The target is a viral DHFR domain-containing protein, a relative of the enzymes that reduce dihydrofolate to tetrahydrofolate. The binder is a 68-residue minibinder built from helices. All structures and all effects on binding described here are computed predictions; none has been measured.

Target sequence: MLTIIMATAKIGNKLLFGDTSGKLPWGHIKEDMKHFMDMTEVASGRIFACSRSTYVTLPEAARKRLKPLVVVEDYNRLAEMLEAADMDLTEVVVLGGRKLIDSCIPAADHIMISEIGNVEHKDSFIYLRDETVAKLSDFEQKSTCFYFNIGGYEVVKGVPYLRQAYVLSKD

Starting binder, the first parent sequence: SFRELSEEEFQAVIDEAVEKLGKDAFFDFLNVAFSLEDGDYDFAFEYLEKLPEDAKELAYKYIEIMKQ

Computed backbone of the complex, before any changes:
């Protein structure tokens, strides 16, 4: 089973993925970090994958926690490493970057998406390619969790926040 | 300075890694081995420094084969 996990912000018809600075475009969001930690629990038979650029931007604590972690640039290399391991694996969790995610989508069973609200375009922003966004239409949304809380989570105007998280699955 | 390994040579290295390493150390070793194969030496050696000792010894053995 292959699962992709990513955070995005919808700006027009595009999905914001990153920033040329290498930092998250929306900065630090505590609720999104907690959601990431919950979705990336270490388990028997679970393996994590990311690109080099994602690896170097991960906090040291995350790099130490996410084990096993393979560092690959695309799906073909990921598949070679998994095949070479010849292990009983139950799930591969792909974290990013953009090229790795795009190449993994045809093989993905699930895509877990965090949607960040109150993000406005900047010229330094890196978006998912239109071809990548089009591939997401082959998936069906199976579950949604809204994070803006009706009692304790305040949405502040102009401040980026974790709006929702949802799971896309192939039919 | 580094030669490409034949498919047989690479498979022999993989087989030794499967035999000698635990699961986590095995994938740490593969990150080094495939980075070297791709010619990404800065990343490969930087990652190698962080390997557990058994994986590091195997990575150096692999590097010595590539120098021949």
């Amino acid at each position: 089973m292959l699962t992709i996990i990513m955070a995005t912000a919808k700006i027009g018809n595009k999905l914001l993925f990153g920033d040329t600075s290498g930092k998250l475009p929306w900065g630090h969001i505590k609720e999104d970090m907690k959601h990431f930690m919950d979705m990336t629990e270490v388990a028997s038979g679970r393996i994590f994958a990311c690109s080099r650029s994602t690896y170097v931007t991960l906090p040291e604590a995350a790099r130490k926690r996410l084990k096993p972690l393979v560092v690959v640039e695309d799906y073909n290399r990921l598949a070679e490493m998994l095949e070479a391991a010849d292990m009983d694996l139950t799930e591969v969790v792909v974290l990013g970057g953009r090229k790795l995610i795009d190449s993994c989508i045809p093989a993905a069973d699930h895509i877990m998406i965090s949607e960040i609200g109150n993000v406005e375009h900047k010229d330094s922003f890196i978006y998912l390619r239109d071809e990548t966004v089009a591939k997401l239409s082959d998936f069906e949304q199976k579950s949604t969790c809204f994070y803006f809380n009706i009692g304790g989570y305040e949405v502040v105007k102009g401040v980026p926040y974790l709006r929702q998280a949802y799971v896309l699955s192939k039919d | 300075s580094f030669r490409e390994l034949s498919e047989e040579e690479f498979q022999a290295v993989i087989d030794e890694a499967v035999e000698k390493l635990g699961k986590d150390a095995f994938f740490d070793f593969l990150n080094v081995a495939f980075s070297l194969e791709d010619g990404d030496y800065d990343f490969a050696f930087e990652y190698l420094e962080k390997l557990p000792e058994d994986a590091k010894e195997l990575a150096y053995k692999y590097i010595e084969i590539m120098k021949q």

The starting design lays its second helix across the target. On that helix, Phe27 sits among the target's Ile47, Pro68, Val70, Ala85 and Met87, with Phe26 beside it against Ala85 and Met87. Asn31 hydrogen-bonds to the target's backbone at Leu69 and Val71. Charged pairs surround this core: binder Asp28 with target Lys67, binder Glu37 and Asp38 with target Arg77, and binder Asp40 with target Arg52. From helix 3, Phe43 and Tyr47 reach the target's Tyr55. Helix 1 lies close to the target's Ala84.

## Trial 1: D38A

Problem: Asp38, near the end of the binder's helix 2, forms a salt bridge with the target's Arg77. The mutation D38A replaces its charged side chain with a small methyl group. How much does the parent sequence depend on that charge?

Solution: D38A is computed to be unfavorable, so Asp38 stays. The model no longer settles on a clear placement for the variant. A likely reason is that alanine has no charge to offer the target's arginine.

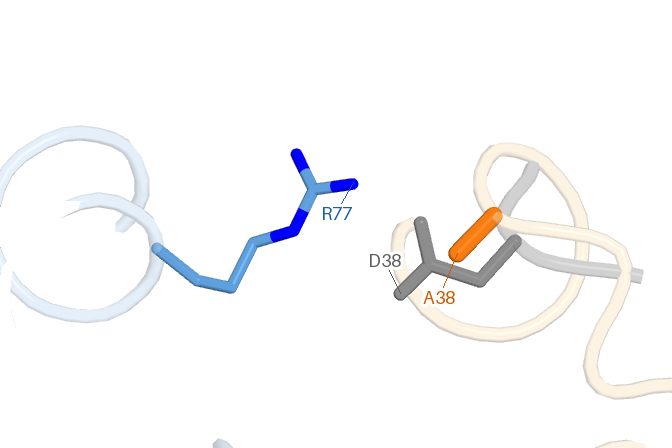
Close-up of D38A beside the target's Arg77, with the old side chain in gray, the new one in orange and the target in blue. Here and below, any dashes link polar atoms that lie close in one sampled model; the text follows the consensus of the predictions, so the two can differ.

## Trial 2: F43Q

Problem: Phe43, on the binder's helix 3, rests against the target's Arg52, Tyr55 and Val71. F43Q swaps the aromatic ring for a polar amide. Can glutamine take over this spot?

Solution: F43Q is predicted to be strongly deleterious, and the parent sequence is kept. No reliable binding pose emerges, so new contacts cannot be read. The loss of a large, water-avoiding ring probably matters here.

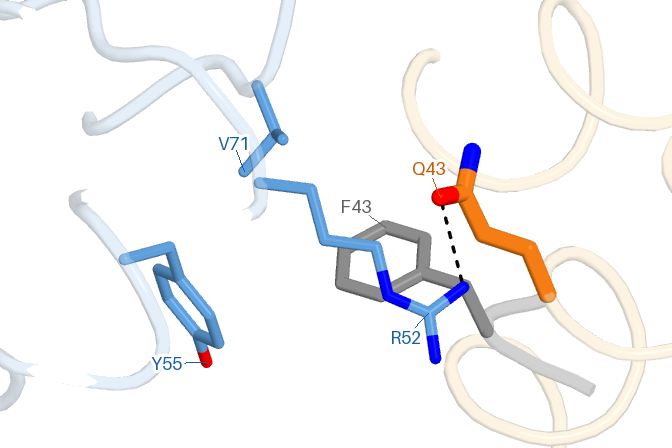
Close-up of F43Q with the target's Arg52, Tyr55 and Val71.

## Trial 3: F27R

Problem: Phe27, in the middle of helix 2, touches the target's Ile47, Pro68, Val70, Ala85 and Met87. F27R puts a long, positively charged side chain there. What happens when a charge enters such surroundings?

Solution: The mutation is computed to be highly unfavorable and is dropped. Again the model finds no dependable pose. Arginine's charge is probably a poor match for these mostly nonpolar neighbors.

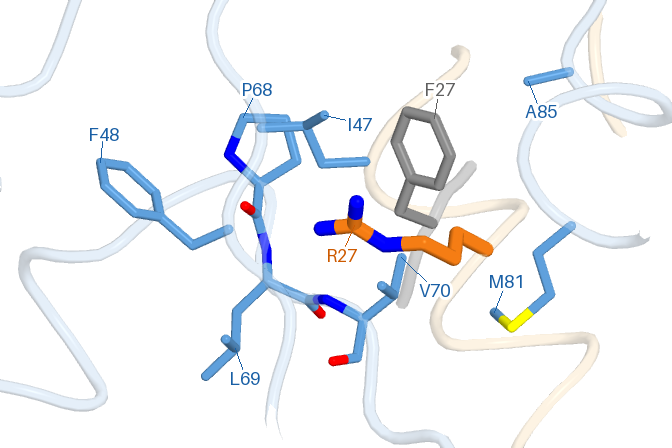
Close-up of F27R, the variant laid onto the earlier design's pose, with target residues including Ile47, Pro68, Val70 and Ala85.

## Trial 4: V18K

Problem: Val18, on the binder's helix 1, makes only marginal contact with the target's Ala84. V18K introduces a longer, charged side chain at this edge. Does the site have a use for it?

Solution: V18K is predicted to be beneficial, and Lys18 joins the parent sequence. The new side chain hydrogen-bonds to the target's backbone at Ala85, something valine's side chain cannot do. That bond plausibly explains the gain, even though binder Asp40 no longer rests against target Arg52.

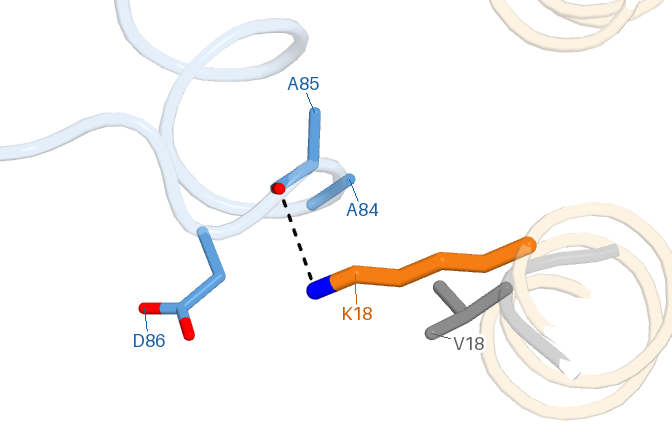
Close-up of V18K with the target's Ala84, Ala85 and Asp86.

## Trial 5: K50E

Problem: Lys50, on helix 3, lies near the target's Arg63, placing two positive charges close together. K50E reverses the binder's charge. Is relieving that repulsion worth anything?

Solution: K50E is computed to be neutral, and Lys50 remains. The glutamate finds no lasting partner on the target. The like charges were perhaps too loosely placed to cost much.

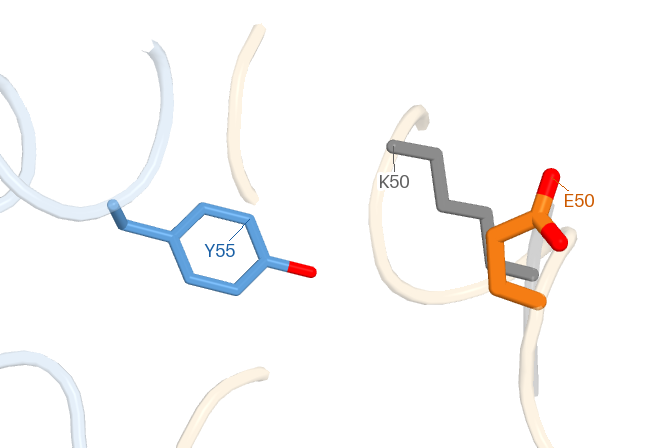
Close-up of K50E with the target's Tyr55.

## Trial 6: F34L

Problem: Phe34, on helix 2, covers parts of the target's Arg77, Glu80 and Met81. F34L keeps the position nonpolar but trades the ring for a smaller, branched chain. Is being greasy enough?

Solution: F34L is predicted to be deleterious, so Phe34 stays. Leucine still meets Arg77 and Met81 but loses Glu80, while Asp40 regains its contact with target Arg52. Leucine's smaller size is a likely cause.

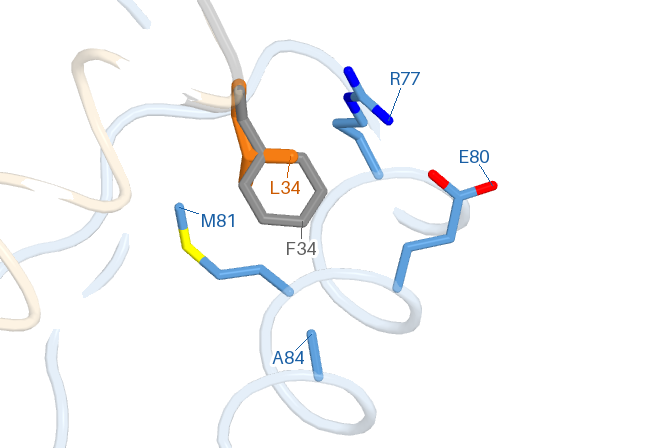
Close-up of F34L with the target's Arg77, Glu80, Met81 and Ala84.

## Trial 7: Q11K

Problem: Gln11, on helix 1, only grazes the target's Ala84. Q11K adds a positive charge at this margin. Does a second lysine on helix 1 help as the first one did?

Solution: The mutation is predicted to be neutral, and Gln11 is retained. Lys11 makes no stable contact of its own, though the binder's Lys18 now also touches target Met87. With so little contact before or after, a small effect is unsurprising.

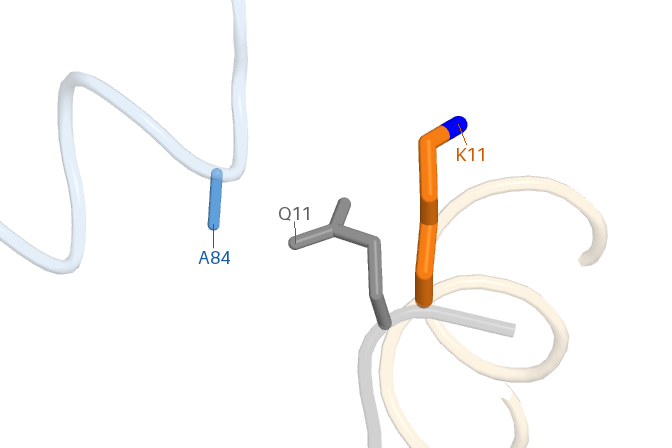
Close-up of Q11K with the target's Ala84.

## Trial 8: K18F/K23A/F26H/F43D

Problem: Four mutations arrive together. Lys18 hydrogen-bonds to the target's backbone at Ala85; Lys23 lies against Pro68 and Met87; Phe26 covers Ala85; Phe43 meets Arg52, Tyr55 and Val71. K18F/K23A/F26H/F43D changes the size or polarity of all four. Can the binder absorb this?

Solution: The set is computed to be severely unfavorable, and none of it is kept. The model gives no trustworthy pose. The group result cannot show which mutation does most harm, though the polar F43Q also failed badly at position 43.

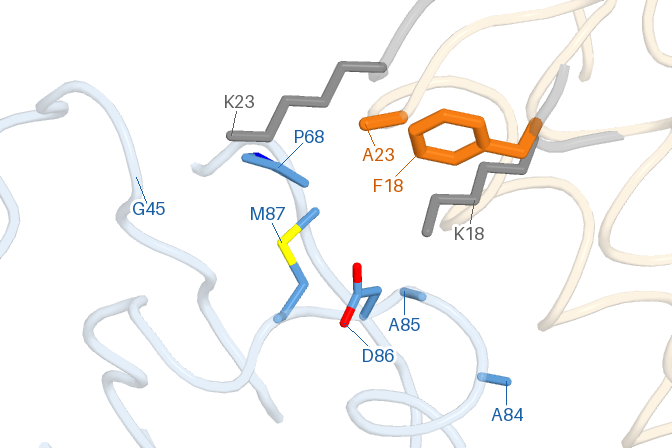
Close-up of K18F and K23A, the variant laid onto the earlier design's pose, with target residues including Pro68, Ala85, Asp86 and Met87.

## Trial 9: E37R

Problem: Glu37, on helix 2, now has only a slight contact with the target's Arg77, although the starting model showed a salt bridge there. E37R reverses the charge, with target Glu80 also nearby. Which neighbor wins?

Solution: E37R is predicted to be beneficial, and Arg37 enters the parent sequence. It forms a salt bridge with target Glu80 while sitting near the like-charged Arg77. The attraction to glutamate probably outweighs that repulsion.

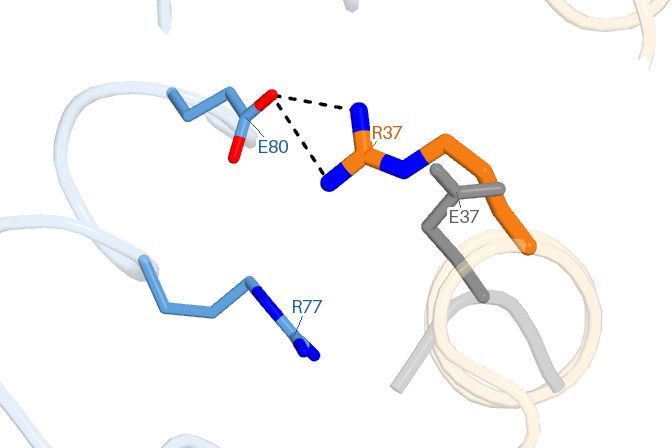
Close-up of E37R with the target's Arg77 and Glu80.

## Trial 10: K18R

Problem: Lys18 now hydrogen-bonds to the target's backbone at Ala85 and Asp86 and lies against Met87. K18R keeps the positive charge but changes the end group. Are the two interchangeable here?

Solution: K18R is computed to be neutral, so Lys18 stays. Arg18 keeps the bond at Ala85 but not the one at Asp86 or the contact with Met87, while binder Phe27 gains target Leu89. The shared charge and hydrogen-bonding ability may account for the similar result.

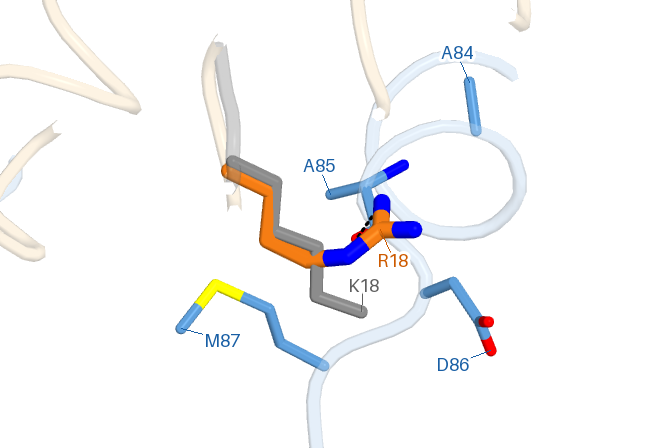
Close-up of K18R with the target's Ala84, Ala85, Asp86 and Met87.

## Trial 11: F29Y/L30M/K50E/P52S

Problem: Of these four positions, only Leu30 on helix 2 has a firm contact, with the target's Met81. Lys50 brushes Tyr55, while Phe29 on helix 2 and Pro52 in a loop have no steady target partner. What might F29Y/L30M/K50E/P52S do as a set?

Solution: The set is predicted to be beneficial, and all four mutations are carried forward. Met30 touches both Met81 and Ala85 of the target, and the other three positions show no real change in contact. Methionine's long, flexible side chain may help, but no variant isolates its share.

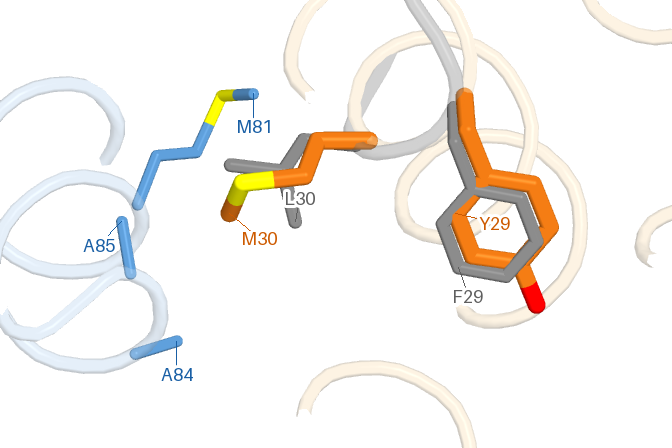
Close-up of L30M and F29Y with the target's Met81, Ala84 and Ala85.

## Trial 12: Q11K/D24F/M30L/E46D

Problem: In the new parent sequence, Gln11 hydrogen-bonds to the target's backbone at Ala84, Asp24 on helix 2 lies against Lys67, and Met30 meets Met81 and Ala85. Glu46, on helix 3, has no steady partner. Does Q11K/D24F/M30L/E46D improve on this?

Solution: The combination is computed to be unfavorable, and the parent sequence is unchanged. Lys11 loses the hydrogen bond, Phe24 shifts to target Pro68, and Leu30 has only faint contact with Met81 and Ala85. These losses fit the result, but the blame cannot be divided.

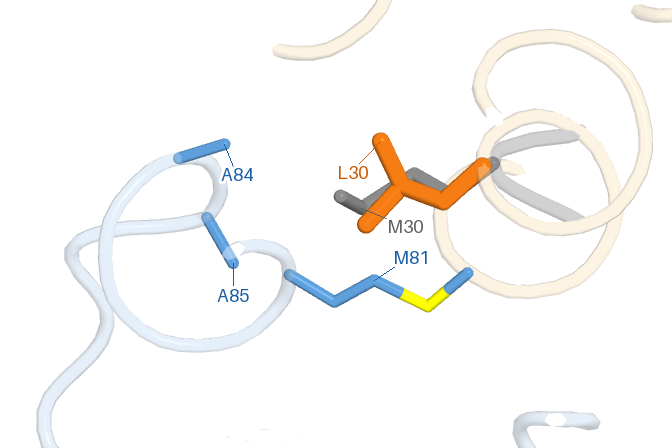
Close-up of M30L with the target's Met81, Ala84 and Ala85.

## Trial 13: K18L

Problem: Lys18 bonds to the target's backbone at Ala85 and Asp86 and also touches Met87. K18L offers a nonpolar side chain that might favor the methionine. Which side of lysine's character matters more?

Solution: K18L is predicted to be deleterious, and Lys18 remains. Leu18 keeps Met87 but gives up both hydrogen bonds, which its side chain cannot form. Elsewhere, binder Lys23, Phe27 and Phe43 gain contacts, while Gln11, Asp24 and Phe34 lose some. The missing polar bonds are the likeliest reason.

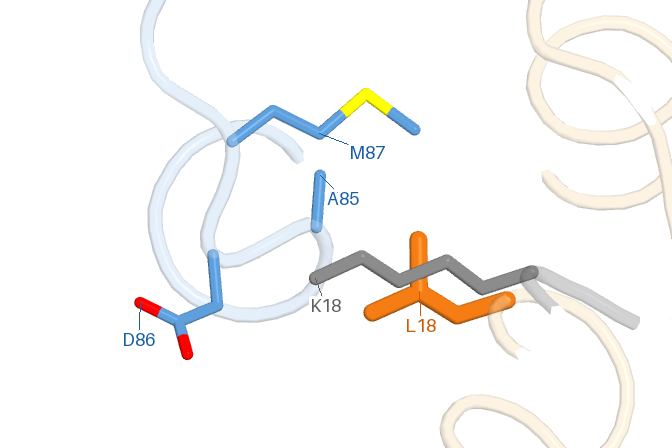
Close-up of K18L with the target's Ala85, Asp86 and Met87.

## Trial 14: F26Y

Problem: Phe26, on helix 2, sits against the target's Ala85 and Met87. F26Y keeps the ring and adds a hydroxyl. Is so small a change tolerated?

Solution: F26Y is computed to be unfavorable, so Phe26 stays. Tyr26 touches the same two target residues, while Gln11 loses its hydrogen bond at Ala84. The contacts at position 26 itself do not explain the drop.

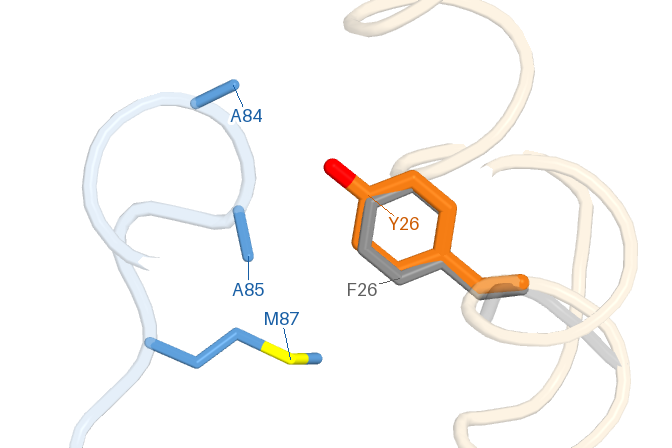
Close-up of F26Y with the target's Ala84, Ala85 and Met87.

## Trial 15: K18L/F34W/R37Y/D42E

Problem: Lys18 holds its two backbone hydrogen bonds and touches Met87. Phe34 covers the target's Arg77, Glu80, Met81 and Ala84, and Arg37 pairs with Glu80. Asp42, at helix 3, has no steady partner. What becomes of K18L/F34W/R37Y/D42E?

Solution: The set is predicted to be strongly deleterious, and none is adopted. Glu42 gains a salt bridge with target Arg52, but Leu18 loses its hydrogen bonds, Trp34 loses Ala84, and Tyr37 has no stable contact. K18L was already unfavorable alone; the other shares remain unknown.

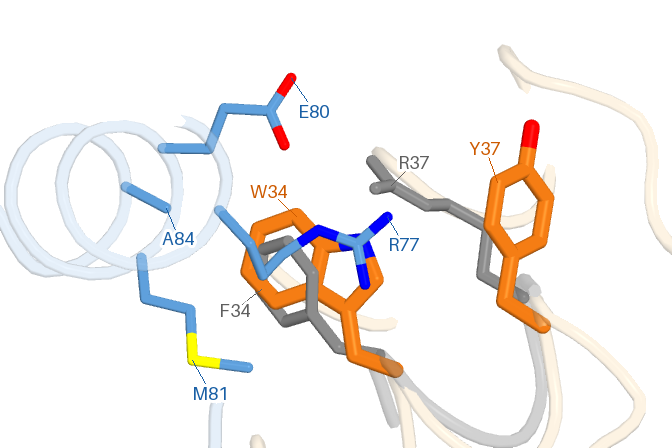
Close-up of F34W and R37Y with the target's Arg77, Glu80, Met81 and Ala84.

## Trial 16: Q11A/K23L/D24A/F43M

Problem: Gln11 hydrogen-bonds to the target's backbone at Ala84, Lys23 rests on Pro68, Asp24 meets Lys67, and Phe43 touches Arg52 and Val71. Q11A/K23L/D24A/F43M makes all four positions nonpolar. Is that a good trade?

Solution: The combination is computed to be unfavorable, and the parent sequence holds. Leu23 adds Met87, and Tyr47 picks up Val71. Against that, Ala11 has no steady contact, Ala24 barely reaches Pro68, and Met43 keeps only Arg52. Lost polar and aromatic contacts may outweigh the gains, with no single culprit identified.

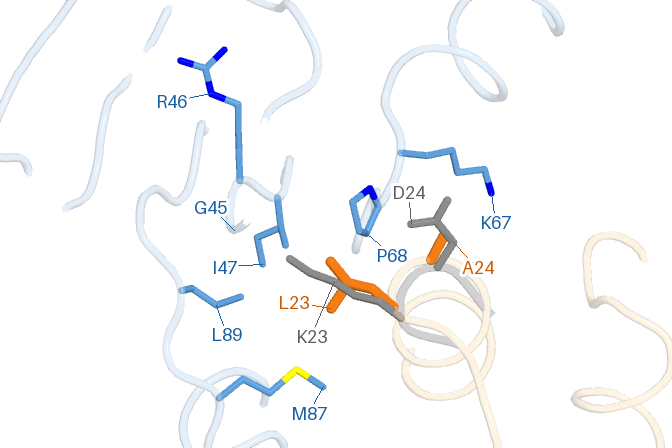
Close-up of K23L and D24A with target residues including Lys67, Pro68 and Met87.

## Trial 17: D24W/F27L/F34L/E50Y

Problem: Asp24 lies against the target's Lys67. Phe27 fills the pocket of Ile47, Pro68, Val70, Ala85 and Met87, Phe34 spans Arg77 to Ala84, and Glu50 brushes Tyr55. D24W/F27L/F34L/E50Y adds two rings and removes two. Does the exchange balance?

Solution: It is predicted to be highly deleterious, and all four are rejected. Trp24 reaches Ile47, Pro68 and Met87, and Leu27 keeps every partner Phe27 had. Leu34, however, loses Glu80 and Ala84, and F34L was unfavorable alone. The contacts do not fully explain so large a drop.

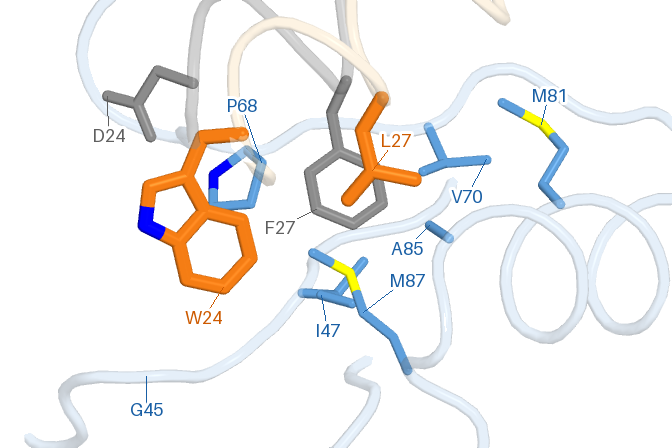
Close-up of F27L and D24W with target residues including Ile47, Pro68, Val70, Ala85 and Met87.

## Trial 18: N31Q/D42N/Y47M/E50W

Problem: Asn31, on helix 2, hydrogen-bonds to the target's backbone at Leu69 and Val71 and lies against Val70 and Val71. Tyr47 meets Tyr55, Glu50 only brushes it, and Asp42 is free of steady contact. Can N31Q/D42N/Y47M/E50W do better?

Solution: The set is computed to be unfavorable, so the parent sequence stands. Gln31 keeps its bond and contact at Val71 but loses Leu69 and Val70. Met47 still reaches Tyr55, while Trp50 finds no stable contact. The longer Gln31 may fit less well, though the mutations were not separated.

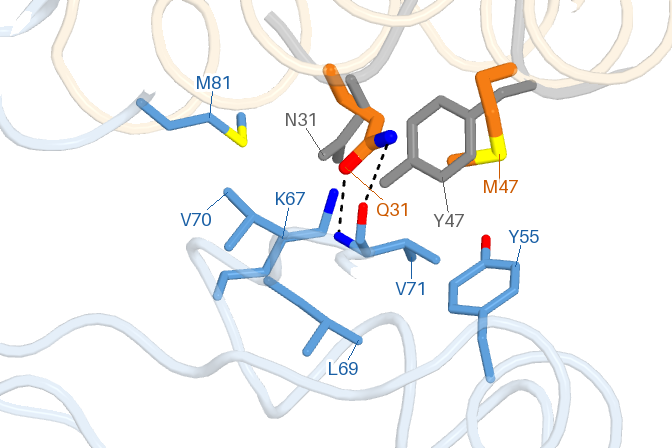
Close-up of N31Q and Y47M with target residues including Tyr55, Leu69, Val70 and Val71.

## What this target wants from a binder

The best design is the parent sequence left after the last trial. It carries V18K, E37R, F29Y, L30M, K50E and P52S, and is predicted to bind far better than the starting design.

Final binder: SFRELSEEEFQAVIDEAKEKLGKDAFFDYMNVAFSLRDGDYDFAFEYLEELSEDAKELAYKYIEIMKQ

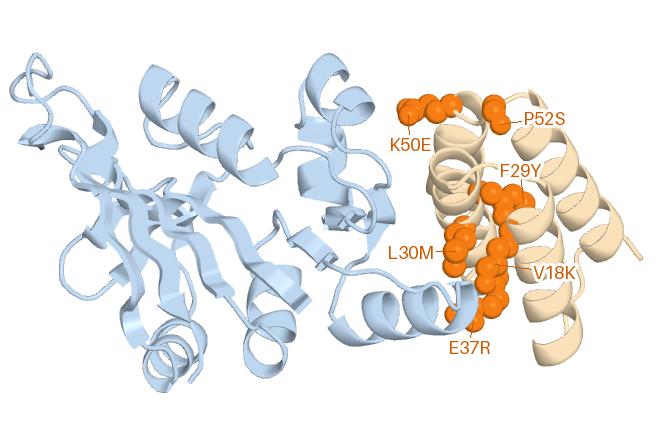
The whole final complex, with the target in pale blue, the binder in pale orange and the side chains that differ from the start as orange spheres.

The predictions favor a nonpolar, largely aromatic core from helix 2, facing the target's Ile47, Pro68, Val70, Met81, Ala85 and Met87. Phe27 should not become charged, and leucine there appeared only in a failing group. Phe34 is preferred over the smaller leucine, and Phe26 over tyrosine. On helix 3, Phe43 should not give way to glutamine; aspartate and methionine also appeared there only in losing sets.

Around that core, charge and hydrogen bonding need to match the target. Position 18 favors lysine, with arginine about equal and leucine worse, consistent with a need to bond to the backbone near Ala85. Position 37 favors arginine, which can pair with target Glu80, while position 38 favors aspartate, facing target Arg77. Asn31 is worth keeping for its backbone bonds at Leu69 and Val71, though its only replacement was tested in company.

Other lessons are softer. Met30 arrived in a winning group and its reversal sat in a losing one, so its value is suggested, not isolated. Replacements of Lys23 and Asp24 also occurred only in losing groups. Positions 11 and 50 tolerated single changes in earlier parent sequences, so they look less demanding. The main things to avoid are a charge in the nonpolar core, a shrunken ring at position 34, and a nonpolar side chain at position 18, where the target's backbone offers hydrogen bonds.